Mutating a nanobody against Death-associated inhibitor of apoptosis 2-like

The target is Death-associated inhibitor of apoptosis 2-like from Protostomia, possibly just one domain of it: MILLEKLASLEEENRALKDARSCKVCMRREAVITFLPCGHLATCQYCAPAFRRCIICRKRITAINRIVLA

The starting nanobody, numbered sequentially along its chain: QVQLVESGGGLVQPRGSLRLSCAASGFTSSVILVSWYRQAPGKEREMVSTIAIEEDYINYSDSVKGRFTISRDNAKNTVYLHMNSLKPEDTAVYYCNALTQYGRPWGQGTQVTVSS

Predicted starting complex, target first:
């Protein structure tokens, strides 16, 4: 019982970590686009053009910046 | 909290049509976009279509383009998937998922079966 509960908890945490790094629109590609001026990293390069407002805070997007992941 | 309930699944003949509904309740003003996913037995869950609630964003997977149409009725907090020209390959459990400001809830799914 305790081992099965721990496995389920670890699987949930792993899914949450993967989702946190993913594009919030497609959930397939990594989030690499930062919306400006709010600074939120939210989407992949393919989904970002569809939005005029940040999908996290809804502030208007005036520019984007593509991050380079190490 | 946002709750999602899918409906409209069933058994249908090839080349037939179905309309799925994803009804949202709770803090529905926090919903940013809604996606339909599907999962056939033994396969990975795949995105079918996505619609934004406020923007004019709609996306379809290549496997359903031209056959499926996603739409929304914001007054009813409901997103629809109109499925036409159904094929046996479309047989799956269909799930709706919402991106919200506070999380990404899933519905429990609705079965679509296209007879061969």
């Amino acid at each position: 019982m305790i081992l099965l509960e721990k496995l389920a908890s670890l699987e949930e945490e792993n899914r949450a970590l993967k989702d946190a790094r993913s594009c919030k629109v497609c959930m397939r590609r990594e989030a690499v686009i930062t919306f400006l001026p709010c600074g939120h990293l939210a989407t992949c390069q393919y989904c970002a053009p569809a939005f005029r407002r940040c999908i996290i805070c809804r502030k208007r997007i005036t520019a984007i910046n593509r991050i380079v992941l190490a | 909290q946002v709750q999602l309930v899918e409906s409209g699944g069933g058994l249908v003949q090839p080349r037939g049509s179905l309309r799925l509904s994803c009804a949202a309740s709770g803090f529905t003003s926090s919903v940013i976009l809604v996606s339909w996913y599907r999962q056939a037995p033994g396969k990975e869950r795949e995105m079918v279509s996505t619609i934004a609630i406020e923007e004019d964003y709609i996306n379809y997977s290549d496997s359903v383009k031209g056959r499926f149409t996603i739409s929304r009725d914001n007054a009813k907090n409901t997103v629809y998937l109109h499925m036409n020209s159904l094929k046996p390959e479309d047989t799956a459990v269909y799930y709706c998922n919402a991106l919200t400001q506070y999380g990404r809830p899933w519905g429990q799914g609705t079965q679509v079966t296209v007879s061969s």

All structures and outcomes here are computed, so every change in binding is a prediction rather than a measurement.

The starting nanobody is the first incumbent, the design to beat. What happens when its CDR1 loop takes I32V and L33Y together?

Result: Computed binding goes down sharply. In the incumbent, Ile32 rests against target Ile55 and Leu33 against target Val25. The mutations shorten one side chain and enlarge its neighbour, which may spoil these hydrophobic pairings, but the mutant cannot be placed reliably on the target, and neither mutation can be blamed alone.

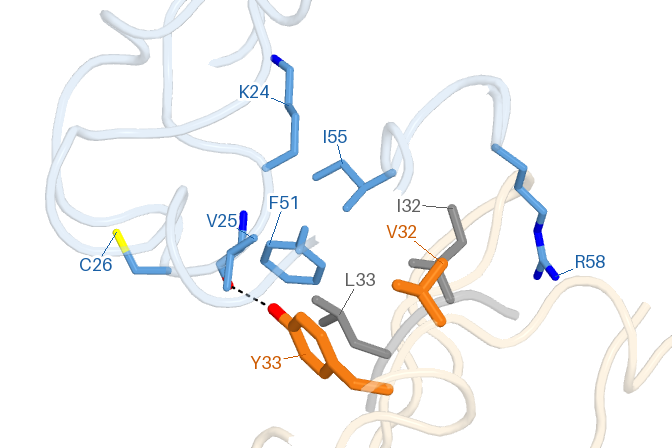
Close-up of I32V and L33Y near target Val25, Phe51 and Ile55, with old side chains in gray, new ones in orange and target residues in blue. In every panel, a dashed line is a polar contact in that particular model; the description keeps to bonds found in a majority of the models.

How about a pair of arginines, L33R in CDR1 and E55R in CDR2?

Result: There is a large drop in computed binding. The incumbent's Glu55 lies against target Phe51 and forms a salt bridge with target Arg58. Reversing that charge could cause repulsion, while binder Arg33 would bring a charge up to the nonpolar target Val25. Both ideas are inferences, since the mutant has no dependable bound structure.

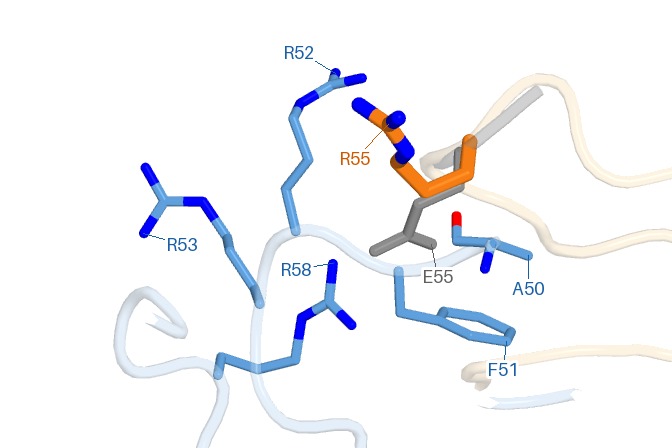
E55R laid onto the earlier design's pose, beside target Phe51, Arg52, Arg53 and Arg58.

What do S35N in CDR1 and L99K in CDR3 do together?

Result: Computed binding stays about level, and the incumbent remains. Binder Ser35 only grazes target Val25, whereas Asn35 hydrogen-bonds to its backbone. Binder Leu99 leans on target Lys24, whereas Lys99 merely brushes target Ile55. Other binder residues pick up contacts with target Cys47, Phe51 and Arg58, so gains and losses may cancel.

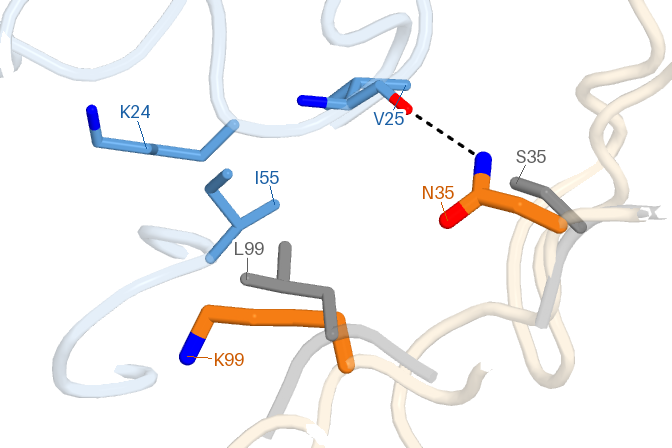
S35N and L99K with target Lys24, Val25 and Ile55.

What does L33D do by itself?

Result: Computed binding falls steeply. The mutant has no trustworthy placement, so its contacts are unknown. A likely reason for the fall is that a short, charged aspartate is costly to take out of water and cannot replace leucine's hydrophobic contact with target Val25.

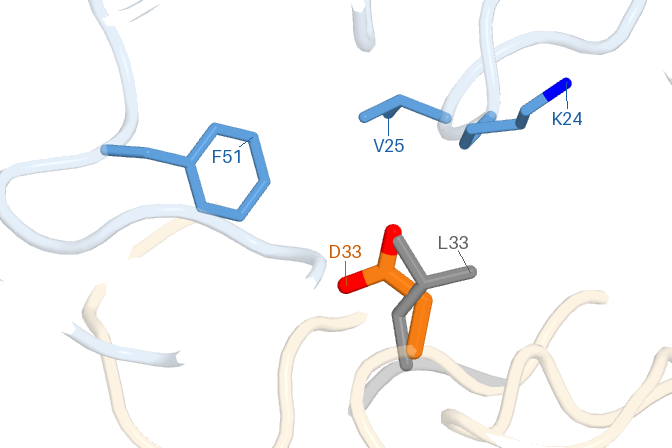
L33D laid onto the earlier design's pose, near target Lys24, Val25 and Phe51.

What if CDR2 exchanges an acid for a hydrophobic side chain, with E54I?

Result: Computed binding is essentially unchanged, and the mutation is not kept. Binder Glu54 forms a salt bridge with target Arg58, while Ile54 hardly reaches that residue. The bridge seems to be worth little on balance, as is common when water competes for both charges.

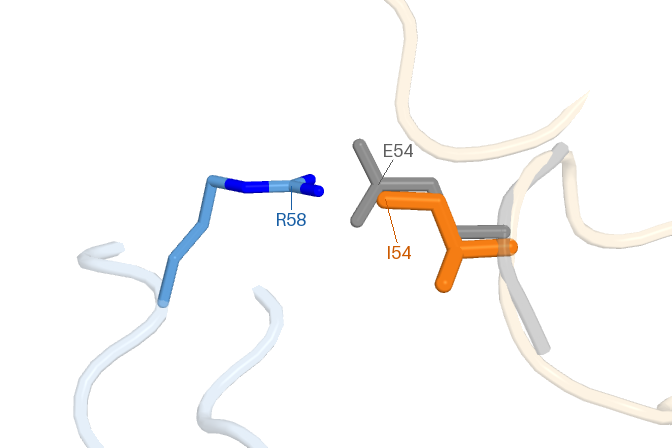
E54I next to target Arg58.

Back in CDR1, how does I32T fare?

Result: Computed binding goes up by a large margin, and this mutant becomes the incumbent. Binder Thr32 keeps isoleucine's contact with target Ile55, adds a hydrogen bond to that residue's backbone and also meets target Arg58. Threonine is branched like isoleucine but carries a hydroxyl, which plausibly suits a spot where a nonpolar side chain adjoins an available backbone group. Elsewhere, binder Leu33 and Leu99 gain contact with target Ile55, and binder Glu44 forms a salt bridge with target Arg15.

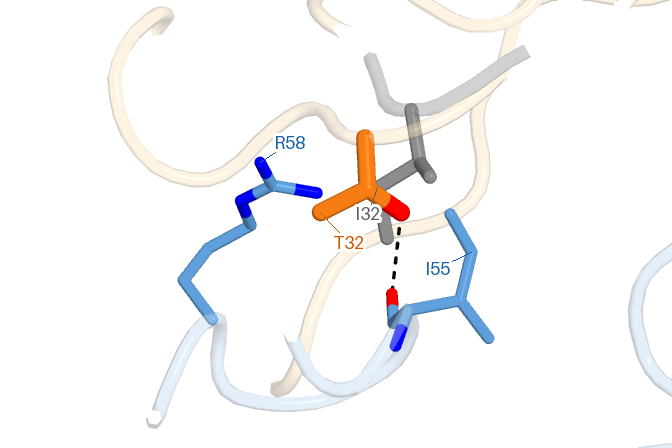
I32T with target Ile55 and Arg58.

With Thr32 carried forward, what comes of L33N plus Q101M in CDR3?

Result: The pair sends computed binding far down. The incumbent's Leu33 sits against target Val25 and Ile55, and its Gln101 against target Ile56. The mutant's position is too uncertain to assign contacts. A polar asparagine may suit that nonpolar patch as poorly as aspartate seems to, though Q101M could contribute.

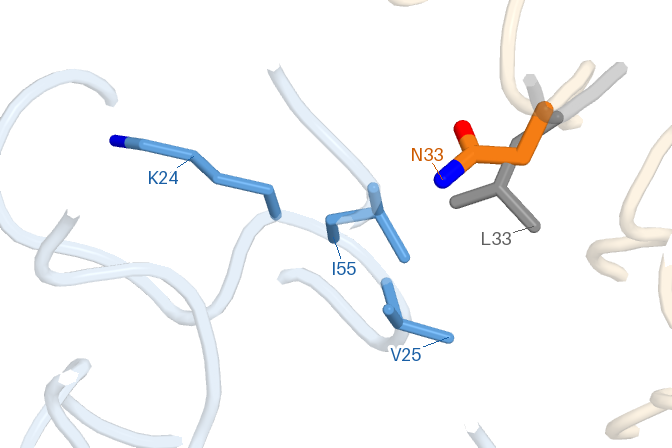
L33N among target Lys24, Val25 and Ile55.

What happens when the neighbouring CDR2 glutamates both change, as E54W and E55Q?

Result: Computed binding goes up, giving a new incumbent with Thr32, Trp54 and Gln55. The glutamates' salt bridges to target Arg58 disappear, as does the one between binder Glu44 and target Arg15. Binder Trp54 still lies against target Arg58, and an aromatic face is generally a good partner for arginine. Binder Gln55 keeps the contact with target Phe51, adds target Arg53, and hydrogen-bonds to the target backbone at Arg52 and Arg53. Its amide can donate hydrogen bonds where a carboxylate cannot, which may help, but the credit cannot be divided between the mutations.

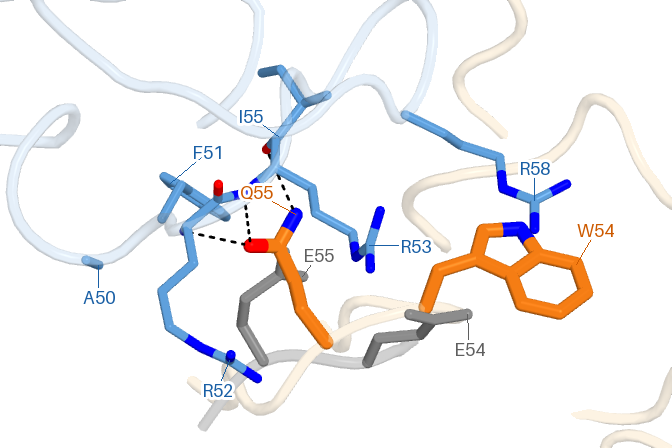
E54W and E55Q with target Phe51, Arg52, Arg53 and Arg58.

What about a tryptophan in CDR1 as well, T32W?

Result: Computed binding goes down a long way. Binder Trp32 spreads over target Ile55, Ile56, Cys57 and Arg58, but loses threonine's hydrogen bond to the target backbone. Binder Gln55 also gives up its packing against target Arg53 while gaining a backbone hydrogen bond at target Ala50. Broader contact apparently does not compensate for losing the small, hydrogen-bonded side chain.

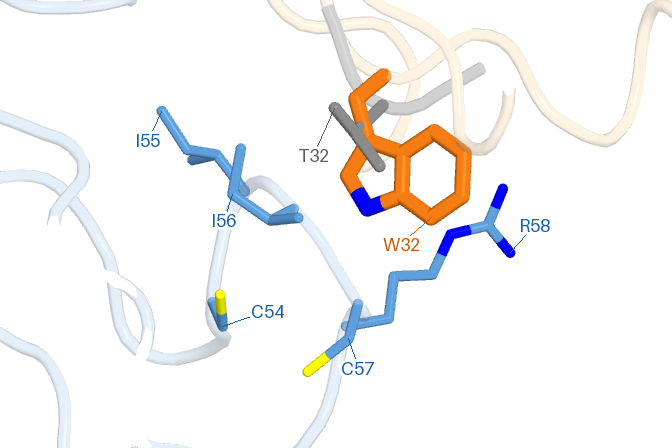
T32W along target Cys54, Ile55, Ile56, Cys57 and Arg58.

Further along CDR2, what is the effect of Y57D?

Result: A large loss of computed binding follows. Binder Tyr57 covers target Val25, Ala50 and Phe51, whereas Asp57 only skims target Ala50, Phe51 and Arg52. A small acid is probably a poor match for this hydrophobic surface. Other contacts rearrange too: binder Tyr37 reaches target Val25 and Met27, but binder Leu33 leaves target Val25, and binder Gln55 loses target Phe51 and its hydrogen bond to target Arg52.

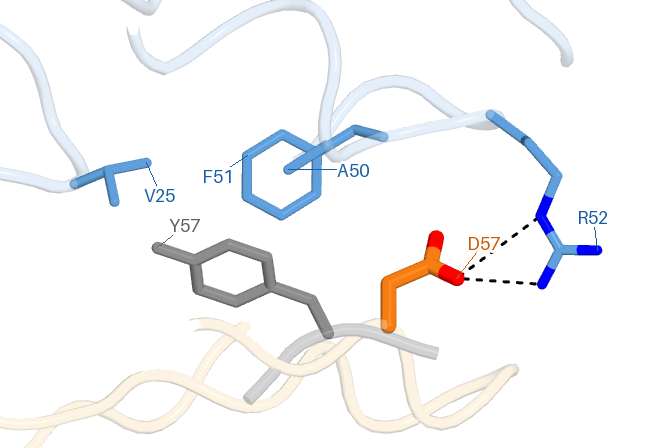
Y57D beside target Val25, Ala50, Phe51 and Arg52.

And a nonpolar side chain at the same position, Y57M?

Result: Again computed binding drops heavily. Binder Met57 holds on to target Ala50 and Phe51 but misses target Val25, and a new contact between binder Leu33 and target Phe51 does not rescue it. Hydrophobicity alone seems insufficient, and the reach and shape of tyrosine may matter.

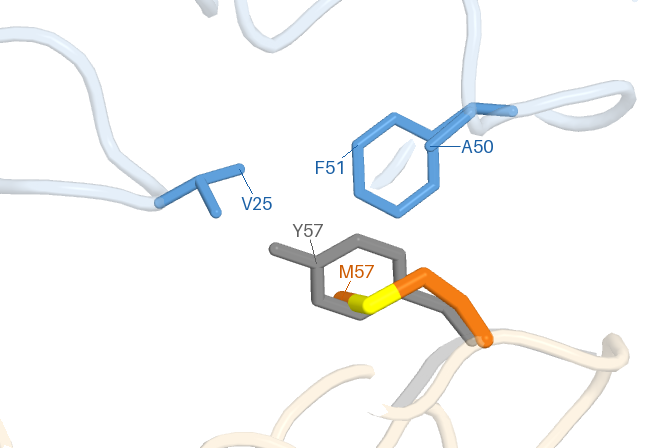
Y57M with target Val25, Ala50 and Phe51.

How does the incumbent respond to L33F combined with Q101L?

Result: Computed binding is far lower. Where this incumbent's Leu33 meets target Val25, Phe33 extends to target Phe51 and Ile55 as well. Meanwhile binder Leu101 trades glutamine's contact with target Ile56 for glancing approaches to target His40, Ile56 and Cys57. The looser CDR3 contact or the added bulk in CDR1 could be responsible, and the contacts do not settle which.

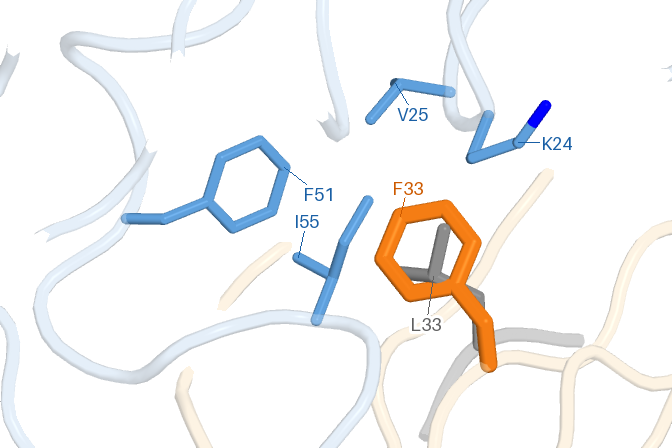
L33F among target Lys24, Val25, Phe51 and Ile55.

What if two polar side chains turn nonpolar, through T32M and Q55V?

Result: Computed binding goes down. Binder Met32 touches target Ile56 instead of Ile55 and Arg58, and binder Leu99 also loses target Ile55. Binder Val55 nestles against target Phe51, Arg53, Ile55 and Arg58. Neither new residue keeps its predecessor's hydrogen bonding to the target backbone, a plausible source of the loss.

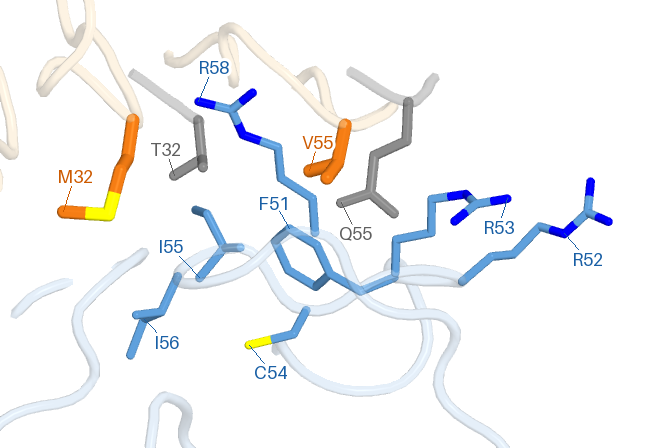
T32M and Q55V with target Phe51, Arg53, Ile55, Ile56 and Arg58.

And if T32M is paired with Q55H instead?

Result: This mutant also lowers computed binding relative to the incumbent. Binder His55 contacts target Phe51, Arg53 and Ile55, and it does hydrogen-bond to the target backbone, at Arg53 and Cys54. Binder Met32 again moves to target Ile56, and binder Leu99 again loses target Ile55. Suspicion falls on the shared T32M, although it is not tested alone.

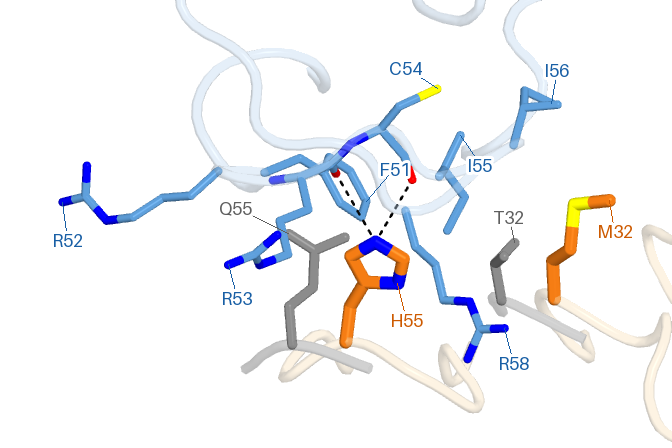
T32M and Q55H with target Phe51, Arg53, Cys54, Ile55 and Ile56.

Which way do S29Y in CDR1 and Y57R in CDR2 take the design?

Result: Computed binding goes sharply down. The incumbent's Ser29 hydrogen-bonds through its backbone to target Arg58, and Tyr29 both hydrogen-bonds to that residue and rests against it. Binder Arg57, however, makes only faint contact with target Ala50, and the whole nanobody shifts. Losing Tyr57's hydrophobic contacts is a likely cause, though S29Y cannot be judged separately.

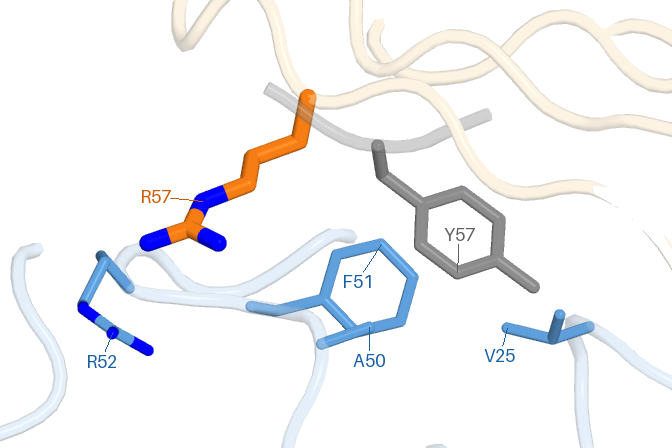
Y57R near target Val25, Ala50, Phe51 and Arg52.

What does a different aromatic ring do, in Y57H?

Result: The fall in computed binding is large. Like methionine, binder His57 keeps target Ala50 and Phe51 but loses target Val25. A smaller, more polar ring apparently cannot span the patch as tyrosine does.

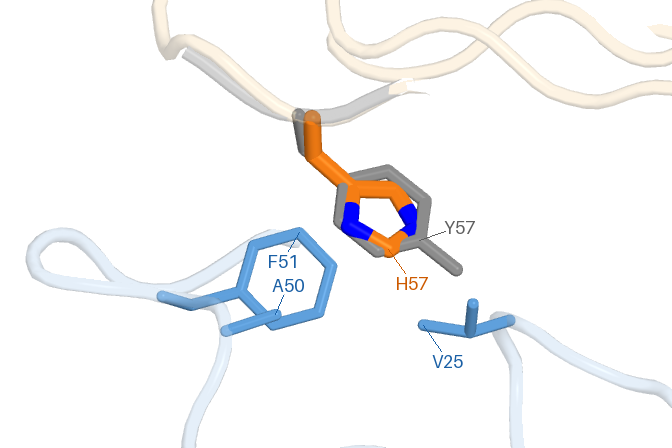
Y57H with target Val25, Ala50 and Phe51.

What happens if one side chain grows while another shrinks, with L33W and Y57G?

Result: Computed binding goes far down. Binder Leu33 and Tyr57 both touch target Val25 in the incumbent, and no reliable complex emerges once they are replaced. Presumably tryptophan cannot fill in from CDR1 for the ring that glycine removes from CDR2.

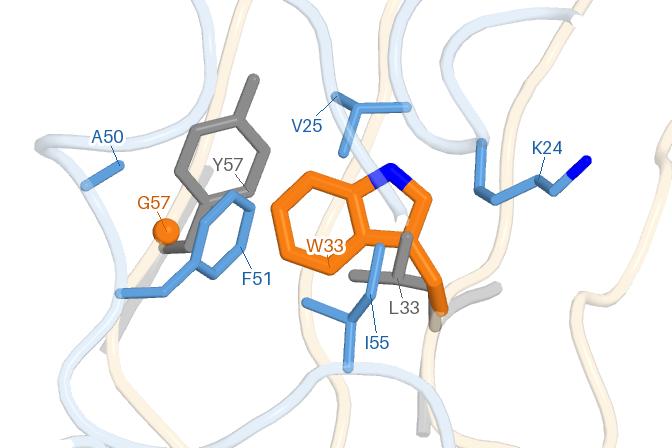
L33W and Y57G near target Val25, Ala50, Phe51 and Ile55.

What about L33P and Y57N at those same positions?

Result: Computed binding drops steeply here too. How this mutant would sit on the target is unclear. Proline may distort CDR1, and asparagine is probably too small and polar to cover target Val25, Ala50 and Phe51, but the two effects cannot be separated.

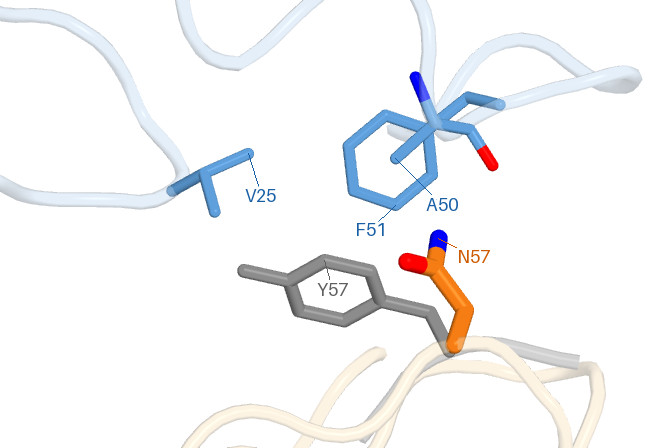
Y57N laid onto the earlier design's pose, with target Val25, Ala50 and Phe51.

The best design overall is the incumbent carrying I32T, E54W and E55Q. Its computed binding is far above that of the starting nanobody, and its interface is predicted with moderate confidence.

Its sequence is: QVQLVESGGGLVQPRGSLRLSCAASGFTSSVTLVSWYRQAPGKEREMVSTIAIWQDYINYSDSVKGRFTISRDNAKNTVYLHMNSLKPEDTAVYYCNALTQYGRPWGQGTQVTVSS

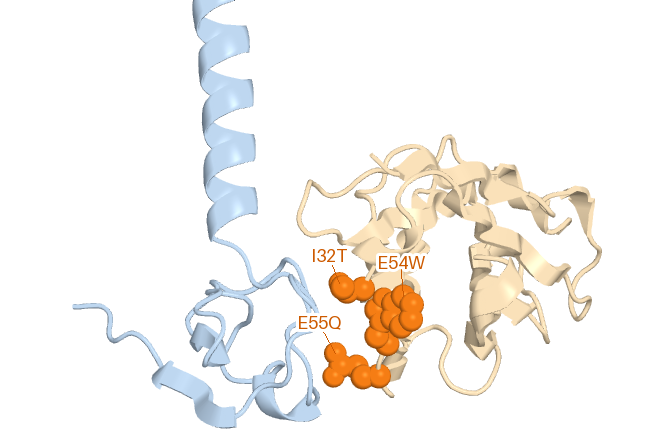
The whole final complex, with the target in pale blue, the binder in pale orange and the side chains that differ from the start as orange spheres.

So what does this target want from a binder? The site is mostly loops, and the predictions favor covering its hydrophobic side chains while hydrogen-bonding to its backbone. At binder position 32 they favor a small polar threonine, bonded to the backbone of target Ile55, over isoleucine or tryptophan. In CDR2 they favor Trp54 and Gln55 as a pair, an aromatic face against target Arg58 and a neutral amide at the backbone of target Arg52 and Arg53. Salt bridges to target Arg58 appear dispensable.

The predictions also favor keeping binder Leu33 on target Val25 and binder Tyr57 across target Val25, Ala50 and Phe51, since every mutant that alters either loses much of its computed binding. The rest of the interface is less well tested: binder Ser29 meets target Arg58, while CDR3 residues Leu99, Gln101 and Arg104 cover target Lys24, Met27, Ile55 and Ile56. The changes to avoid are a charge at binder position 33, a side chain at 57 that no longer reaches target Val25, and bulk at 32 that adds contact at the price of the backbone hydrogen bond.